# Reshaping a nanobody against a HicA toxin

Our target was a HicA family toxin from a type II toxin-antitoxin system of Devosia.

Target sequence: MLSDSREIVRRLEADGFALVSTRGSHHKYRHSGTGRVVILPHPRRDIPIGTVRSIYRQAGWSTDDSH

Starting nanobody, numbered sequentially along its chain: QVQLQESGGGLVQPGGSLRLSCAASGLISDDNVMSWYRQAPGKERELVATTFWDDFPPQYADSVKGRFTISRDNAKNTVSLQMNSLKPEDTAVYYCNLLDYYDDDLYEYWGQGTQVTVSS

Here is the predicted structure of the unmutated complex.
Amino acid sequence: MLSDSREIVRRLEADGFALVSTRGSHHKYRHSGTGRVVILPHPRRDIPIGTVRSIYRQAGWSTDDSH
Amino acid sequence: QVQLQESGGGLVQPGGSLRLSCAASGLISDDNVMSWYRQAPGKERELVATTFWDDFPPQYADSVKGRFTISRDNAKNTVSLQMNSLKPEDTAVYYCNLLDYYDDDLYEYWGQGTQVTVSS
Repeated sequence: MLSDSREIVRRLEADGFALVSTRGSHHKYRHSGTGRVVILPHPRRDIPIGTVRSIYRQAGWSTDDSH
Repeated sequence: QVQLQESGGGLVQPGGSLRLSCAASGLISDDNVMSWYRQAPGKERELVATTFWDDFPPQYADSVKGRFTISRDNAKNTVSLQMNSLKPEDTAVYYCNLLDYYDDDLYEYWGQGTQVTVSS
């Protein structure tokens, strides 16, 4: 799983999410096709694994790392 | 420590209505997102609806749009889910979820769940 917010944002954008608002360090992305919303700390390096899993769940990405 | 308490689940006939509530207690920042998820037996937990701390419109899964309405009461830190026109496929355990965006961090909390059963 990606743990750098810049990489996560790049993947979100590739997936069809676009930035719709910011509040402090928290950036809100929305997918126009599905209406799914992801809010993440940005910029942030070395995001803790529990937080990464939460971001993945928001995005609808698989969090199954097979362990 | 944040705690979430769901209520309002039960048994209802197809076409019926239920209103779920989730009360959050403890220290929560103003920047929080409250959601409802559900999980049917043998299925993965899926997002149902989300409400945000700002004016941003609520989010709904396609399967519930037009039937379910999420609302929040910021004074009580309570989120509700009005479920109308219920169908057997809405049968699941419904979980309250809170994302607390504190400083540069994100904290996630889950309730214990409340059962909703729509009998055909």

Every structure and every change in binding here was predicted by computer, and none was measured in the lab.

## The CDR2 and CDR3 surfaces

Round 1 tried Phe52Trp+Glu108Ser, and the predicted verdict was greatly reduced binding. In the template, meaning the best design so far, Phe52 rested on the target's Val37 and Ile39, while Glu108 hydrogen-bonded to target Ser54 and formed a salt bridge with target Arg57. The variant could not be placed reliably, so added bulk and lost charge both remained suspects.

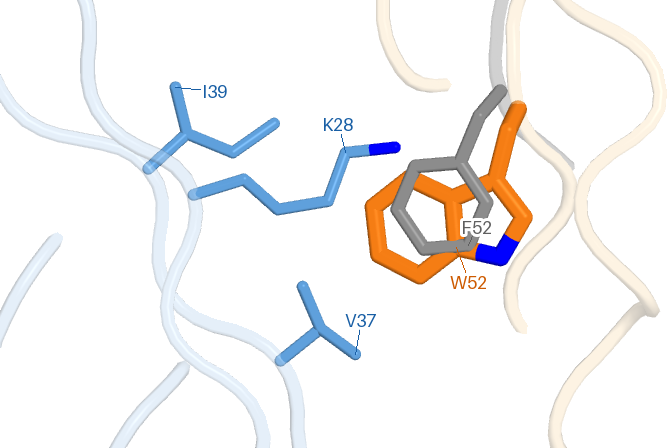
Phe52Trp beside target Lys28, Val37 and Ile39, with the old side chain gray, the new one orange and target residues blue. These views use one predicted model apiece and draw its polar contacts as dashes; only those that persist from model to model count as bonds in the text.

In round 2, Gln59Trp+Tyr101Phe performed on par with the template in the prediction. Trp59 still lay against target Gly35 and Arg36, and Phe101 against target His26 and Ile39. Hydrogen bonds to the target's Gln58 and its Val37 and Ile39 backbones disappeared, as did binder Asp31's salt bridge. Perhaps packing mattered more here than those polar links. The template stayed.

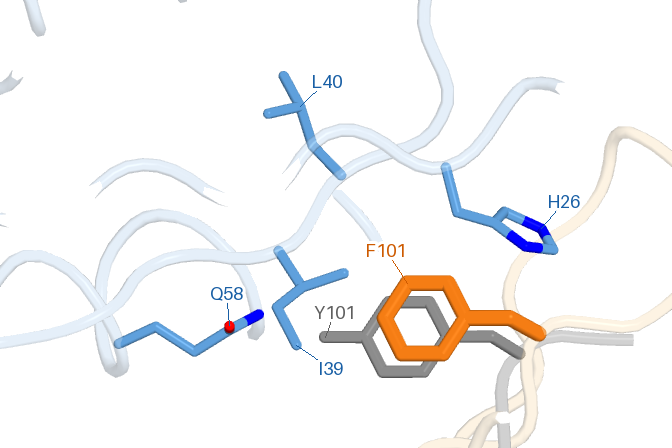
Tyr101Phe with target His26, Ile39, Leu40 and Gln58.

Round 3 brought Leu106Arg, and relative to the template, computed binding deteriorated sharply. Leu106 had leaned on target Thr51 and hydrogen-bonded to it through the backbone. No dependable structure emerged, but a long, positive side chain seemed a poor match for this spot.

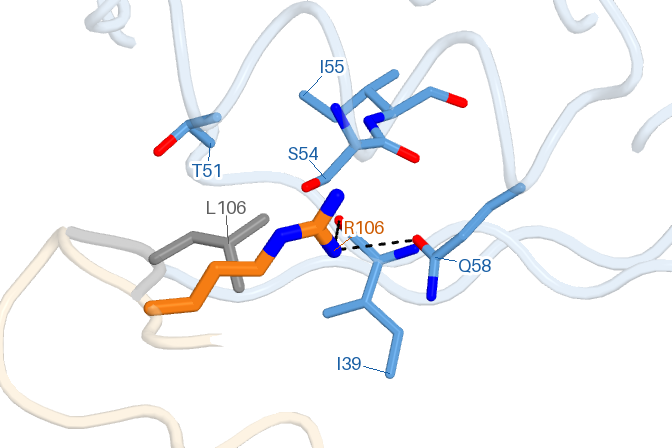
Leu106Arg among target Ile39, Thr51, Ser54, Ile55 and Gln58.

Next to the template, round 4's Phe56Ala was predicted to bind worse. Consider what the ring had covered: the target's Val20, Lys28, Arg30 and Val37. Lysine and arginine have hydrocarbon stems, so such a patch is greasier than it sounds. Alanine was presumably too small to cover it, although the variant's position was uncertain.

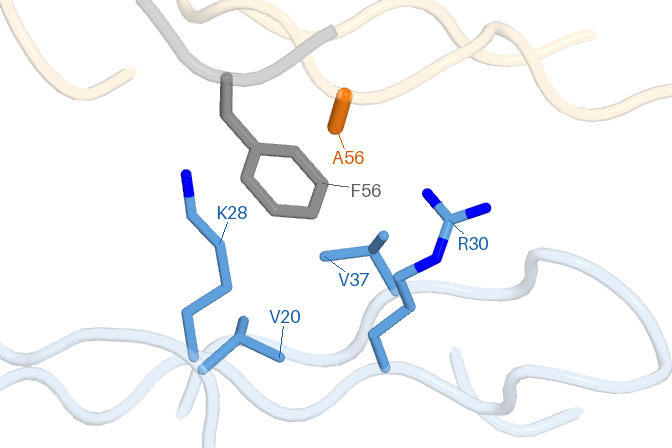
Phe56Ala facing target Val20, Lys28, Arg30 and Val37.

The computed verdict on Asp104Asn, in round 5, was essentially unchanged binding. Asparagine kept both the hydrogen bond to target Ser25 and the backbone bond to target Arg44, suggesting that the charge was dispensable. The template retained aspartate.

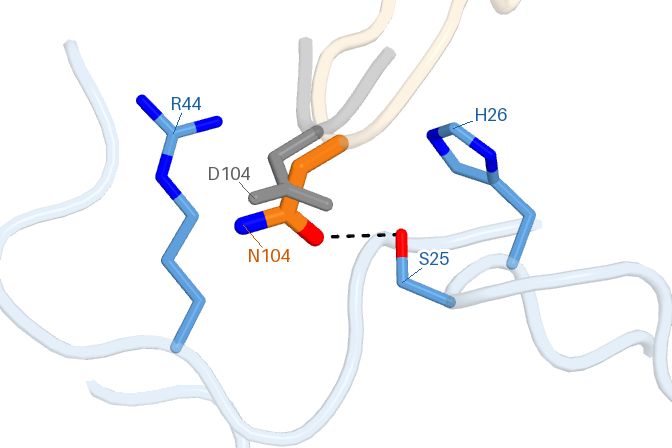
Asp104Asn near target Ser25, His26 and Arg44.

In round 6, Phe52Tyr+Glu108Ser performed worse than the template in the modelling, with no trustworthy arrangement on the target. Recall that round 1 shared the serine and fell further. Tyrosine therefore appeared easier to accommodate than tryptophan beside target Val37 and Ile39.

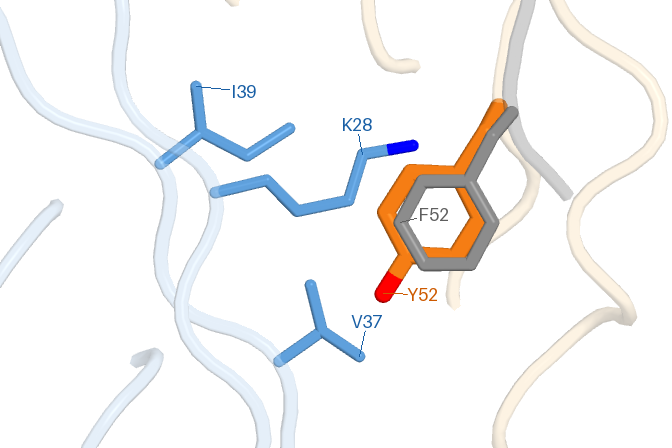
Phe52Tyr with target Lys28, Val37 and Ile39.

With Phe52Trp+Gln59Asn in round 7, expected binding deteriorated steeply. The complex was too uncertain to read. Tryptophan may again have crowded its site, and the shorter asparagine may have fallen short of the target's Val37 backbone, which Gln59 had reached.

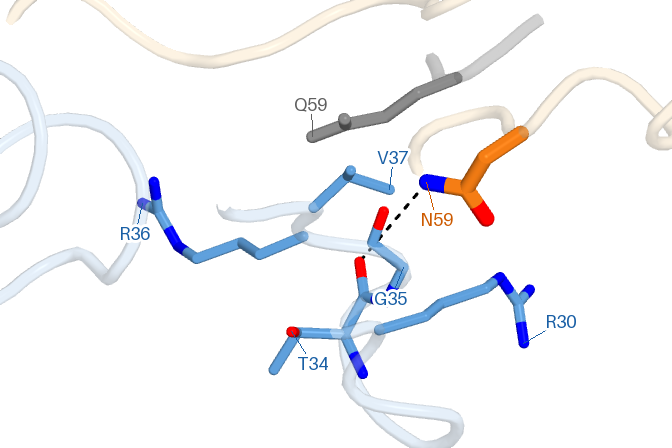
Gln59Asn alongside target Arg30 and Thr34 through Val37.

Round 8's Phe52Met+Phe56Leu was predicted to bind worse than the template. Both rings around target Val37 were gone, and no reliable placement was found. Since the replacements were still hydrophobic, shape probably mattered at one or both positions.

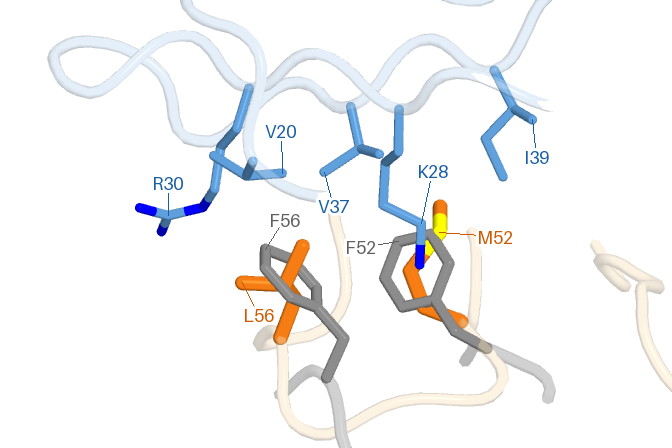
Phe52Met+Phe56Leu against target Val20, Lys28, Arg30, Val37 and Ile39.

For Asp31Phe+Glu108Asp, round 9, the modelled verdict was roughly unchanged binding. Phe31 still touched target Arg23, without the salt bridge. Asp108 let go of target Ser54 but held target Arg57, which gained hydrogen bonds from the binder's Tyr37 and Asn97. Gains and losses may have cancelled, and neither replacement was kept.

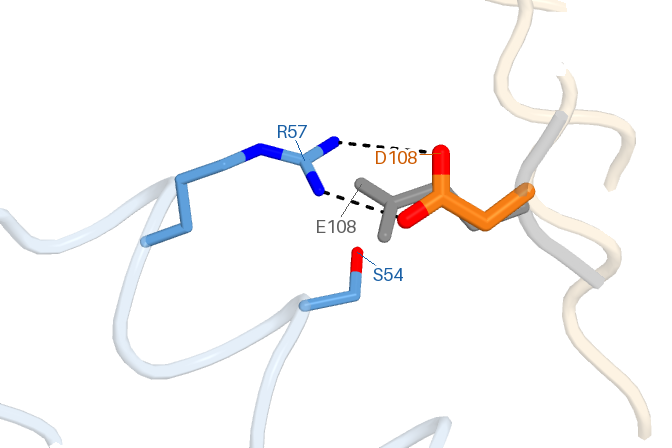
Glu108Asp with target Ser54 and Arg57.

In round 10, Phe56His+Tyr101His performed far worse than the template in the prediction, and its position on the target was unresolved. Histidine is smaller and more polar than either original residue, so it plausibly made a poorer cover for target Val37, Ile39 or both.

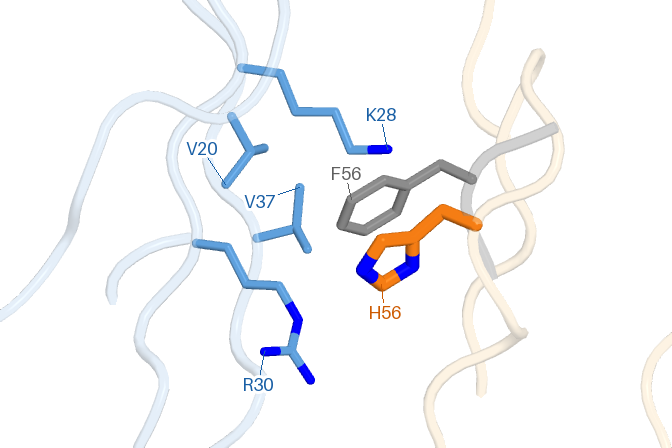
Phe56His beside target Val20, Lys28, Arg30 and Val37.

## Around the target's Arg36, His26 and Thr51

Round 11 combined Val33Thr+Gln59Tyr+Leu106Asp, and predicted binding improved, making this the new template. Binder position 33 only grazed target Ile39, before and after. Tyr59 lay against target Gly35 and Arg36 without glutamine's hydrogen bond, while Asp106 traded target Thr51 for packing and a hydrogen bond with target His26.

Elsewhere, binder Tyr101 lost its bond to the target's Ile39 backbone, and binder Asp104 its bond to target Ser25. With so much moving together, no single replacement could take the credit.

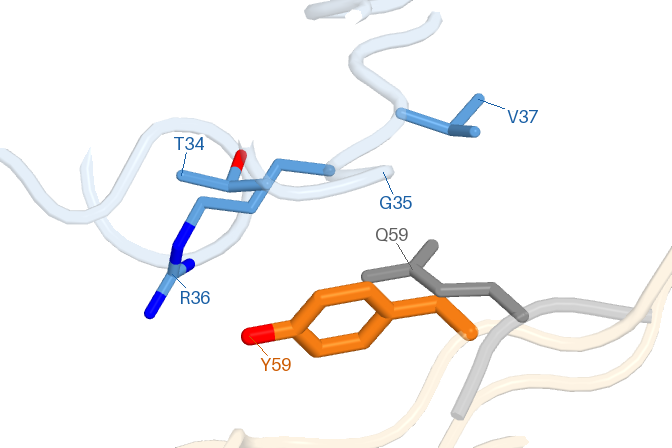
Gln59Tyr along target Thr34, Gly35, Arg36 and Val37.

Next to that template, round 12's Tyr101Phe+Tyr102Arg was predicted to bind better, and both replacements were carried forward. Phe101 preserved the packing on target His26 and Ile39, and position 102 still only brushed target Ser25 and His26. The contact changes were elsewhere: target Thr51 gained a hydrogen bond from binder Asp105 and packing from binder Asp106, while binder Trp53 left target Ile39 and binder Glu108 lost its bond to target Ser54. The benefit may have come through a resettling of CDR3.

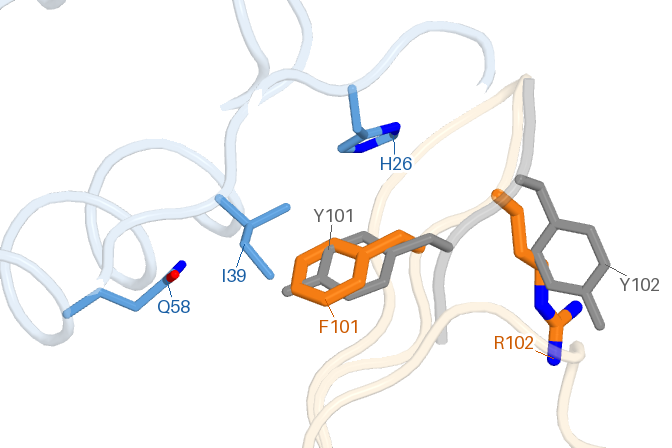
Tyr101Phe+Tyr102Arg with target His26, Ile39 and Gln58.

Round 13 introduced Phe52Arg+Asp54Tyr+Asp105Asn, and computed binding deteriorated severely. In the template, Asp54 had formed a salt bridge with target Lys28, and Asp105 had bonded to target Thr51. No credible complex remained to inspect, but losing that bridge, or putting a charge against target Val37 and Ile39, could have been costly.

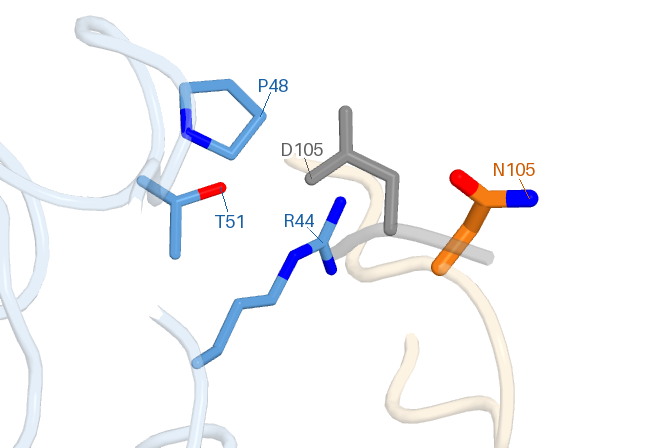
Asp105Asn near target Arg44, Pro48 and Thr51.

The predicted verdict on Leu99Arg, in round 14, was reduced binding. Leucine had simply rested on target Gln58. Arginine hydrogen-bonded to that residue and the target's Ile39 backbone, and touched its Ser54, to which binder Glu108 bonded again. However, binder Asp105 lost its bond to target Thr51, and binder Asp106 lost target His26. New hydrogen bonds apparently did not repay the disturbance further along the loop.

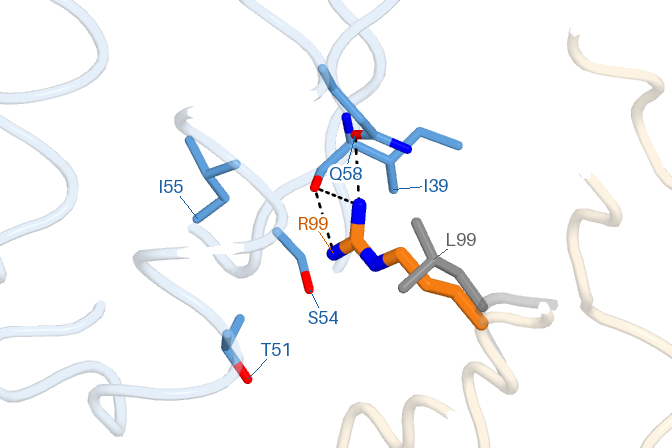
Leu99Arg among target Ile39, Thr51, Ser54, Ile55 and Gln58.

In round 15, Tyr59Ala+Arg102Ile performed far worse than the template in the modelling. Ala59 lost target Arg36 and scarcely reached target Gly35, and Ile102 made no lasting contact. Binder Lys65 found the target's Thr34 backbone, but binder Asp105 lost its bond to target Thr51. The missing ring was a likely contributor, though it was not tested alone.

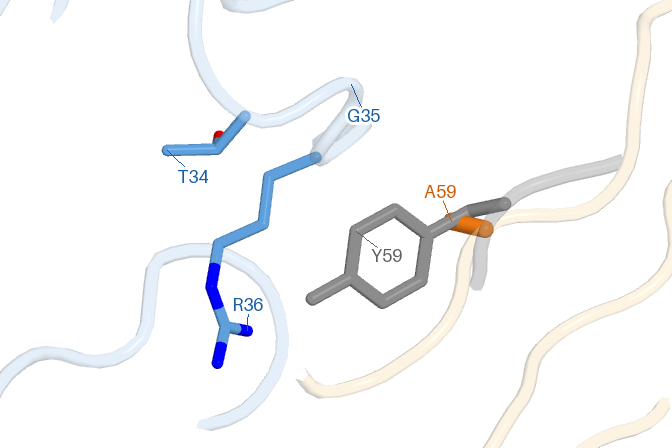
Tyr59Ala beside target Thr34, Gly35 and Arg36.

With Tyr59Gln+Arg102Glu in round 16, expected binding deteriorated greatly. Gln59 sat on target Val37 instead of Gly35 and Arg36, and Glu102 merely skimmed target His26. Binder Trp53 regained target Ile39, while binder Asp105 again lost target Thr51. Notice that this round and the previous one each removed both Tyr59 and Arg102, so either residue could have been the important one.

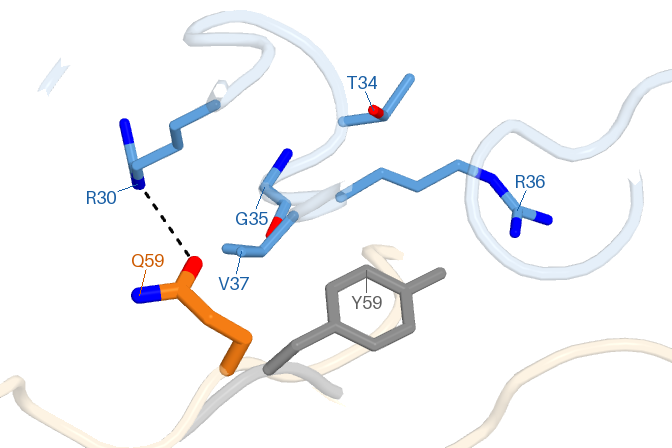
Tyr59Gln with target Arg30 and Thr34 through Val37.

Round 17's Phe52Met+Asp104Tyr was predicted to bind much worse than the template. Met52 kept target Val37 but exchanged Ile39 for Lys28, and Tyr104 lost the backbone bond to target Arg44. Although binder Tyr59 gained a hydrogen bond to target Arg36, binder Asp105 and Trp110 lost their holds on target Thr51 and Arg57, respectively. The disruption seemed to spread well beyond the replaced residues.

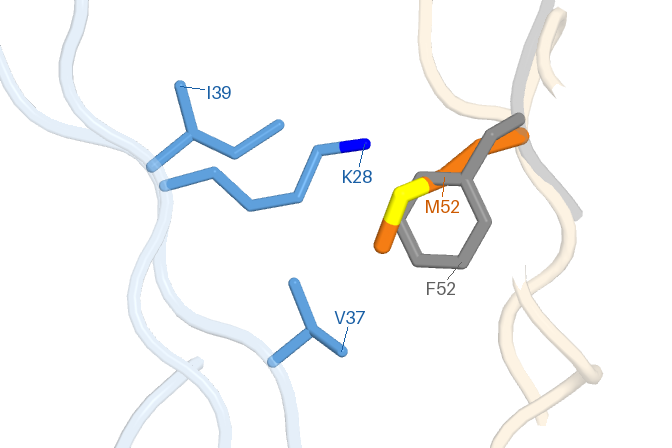
Phe52Met facing target Lys28, Val37 and Ile39.

## The target's Arg23 strand and Ile55 helix

The computed verdict on Asp31Phe+Trp53Leu, in round 18, was improved binding, and the pair entered the template. Phe31 spread across target Arg23, His26 and Ile39, while binder Asp30 took over the salt bridge to that arginine. Leu53 made no stable contact where tryptophan had leaned on target Arg23. Binder Tyr59 gained a bond to target Arg36, and binder Asp104 lost its bond to target Arg44.

Think back to round 9, when Phe31 reached only target Arg23. Removing tryptophan may have given the ring room, though the two designs differed elsewhere too.

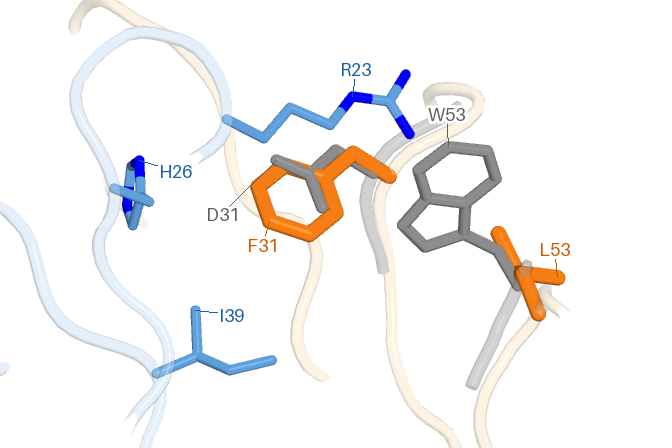
Asp31Phe+Trp53Leu with target Arg23, His26 and Ile39.

In round 19, Asp106Ile performed better than the template in the prediction, and it was kept. Isoleucine gave up aspartate's contacts with target His26 and nestled against the target's Pro41, Thr51 and Ile55, a largely nonpolar site that probably suited a branched hydrocarbon. Binder Asp104 recovered its bonds to target Ser25 and Arg44, and binder Asp105 made a backbone bond to target His26, although binder Tyr59 lost its bond to target Arg36.

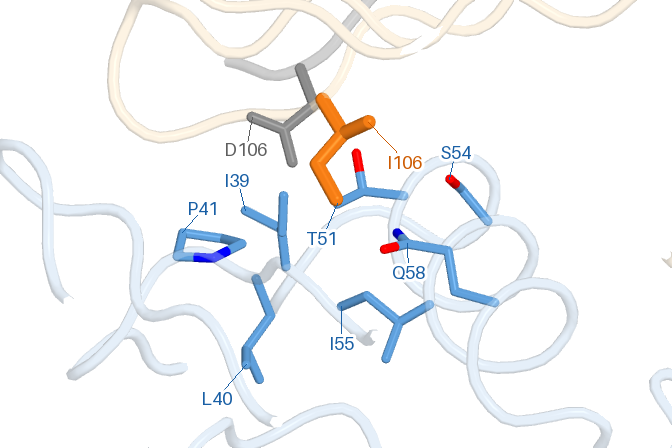
Asp106Ile among target residues including Pro41, Thr51 and Ile55.

## The whole interface

That left us with the best design overall, predicted to bind far better than the start, in a confidently modelled complex. It carried Asp31Phe+Val33Thr+Trp53Leu+Gln59Tyr+Tyr101Phe+Tyr102Arg+Leu106Ile.

Final sequence: QVQLQESGGGLVQPGGSLRLSCAASGLISDFNTMSWYRQAPGKERELVATTFLDDFPPYYADSVKGRFTISRDNAKNTVSLQMNSLKPEDTAVYYCNLLDFRDDDIYEYWGQGTQVTVSS

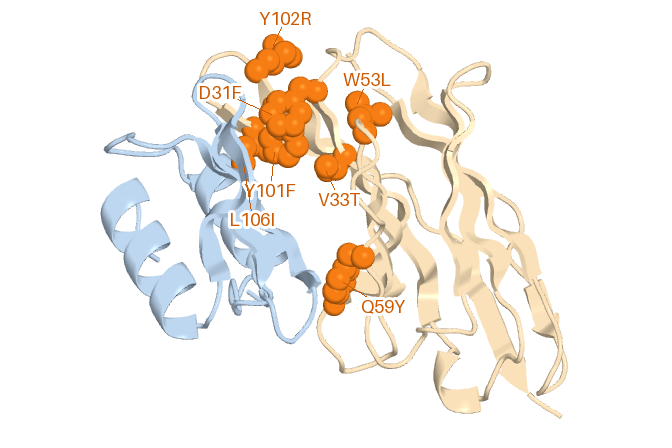
The whole final complex, with the target pale blue, the binder pale orange and side chains that differ from the start as orange spheres.

So what did this target want? The predictions favored aromatic rings over its strands: binder Phe52 and Phe56 around target Val37, Tyr59 on target Gly35 and Arg36, and Phe31 and Phe101 on target His26 and Ile39. Of these, only Phe56 was tested alone. Against the target's helix, they favored aliphatic side chains, with binder Leu99 on Gln58 and binder Ile106 on Thr51 and Ile55.

Around that packing, the favored design paired acids with the target's arginines: Asp30 with Arg23, Asp105 with Arg44, and Glu108 with Arg57, which also rested against binder Trp110. At binder position 104, a small polar side chain appeared sufficient.

The predictions argued against arginine at binder position 99 or 106, and against shrinking Phe56. They also disfavored every combination that replaced Phe52, removed the acid at 108, or gave up Tyr59 and Arg102 together.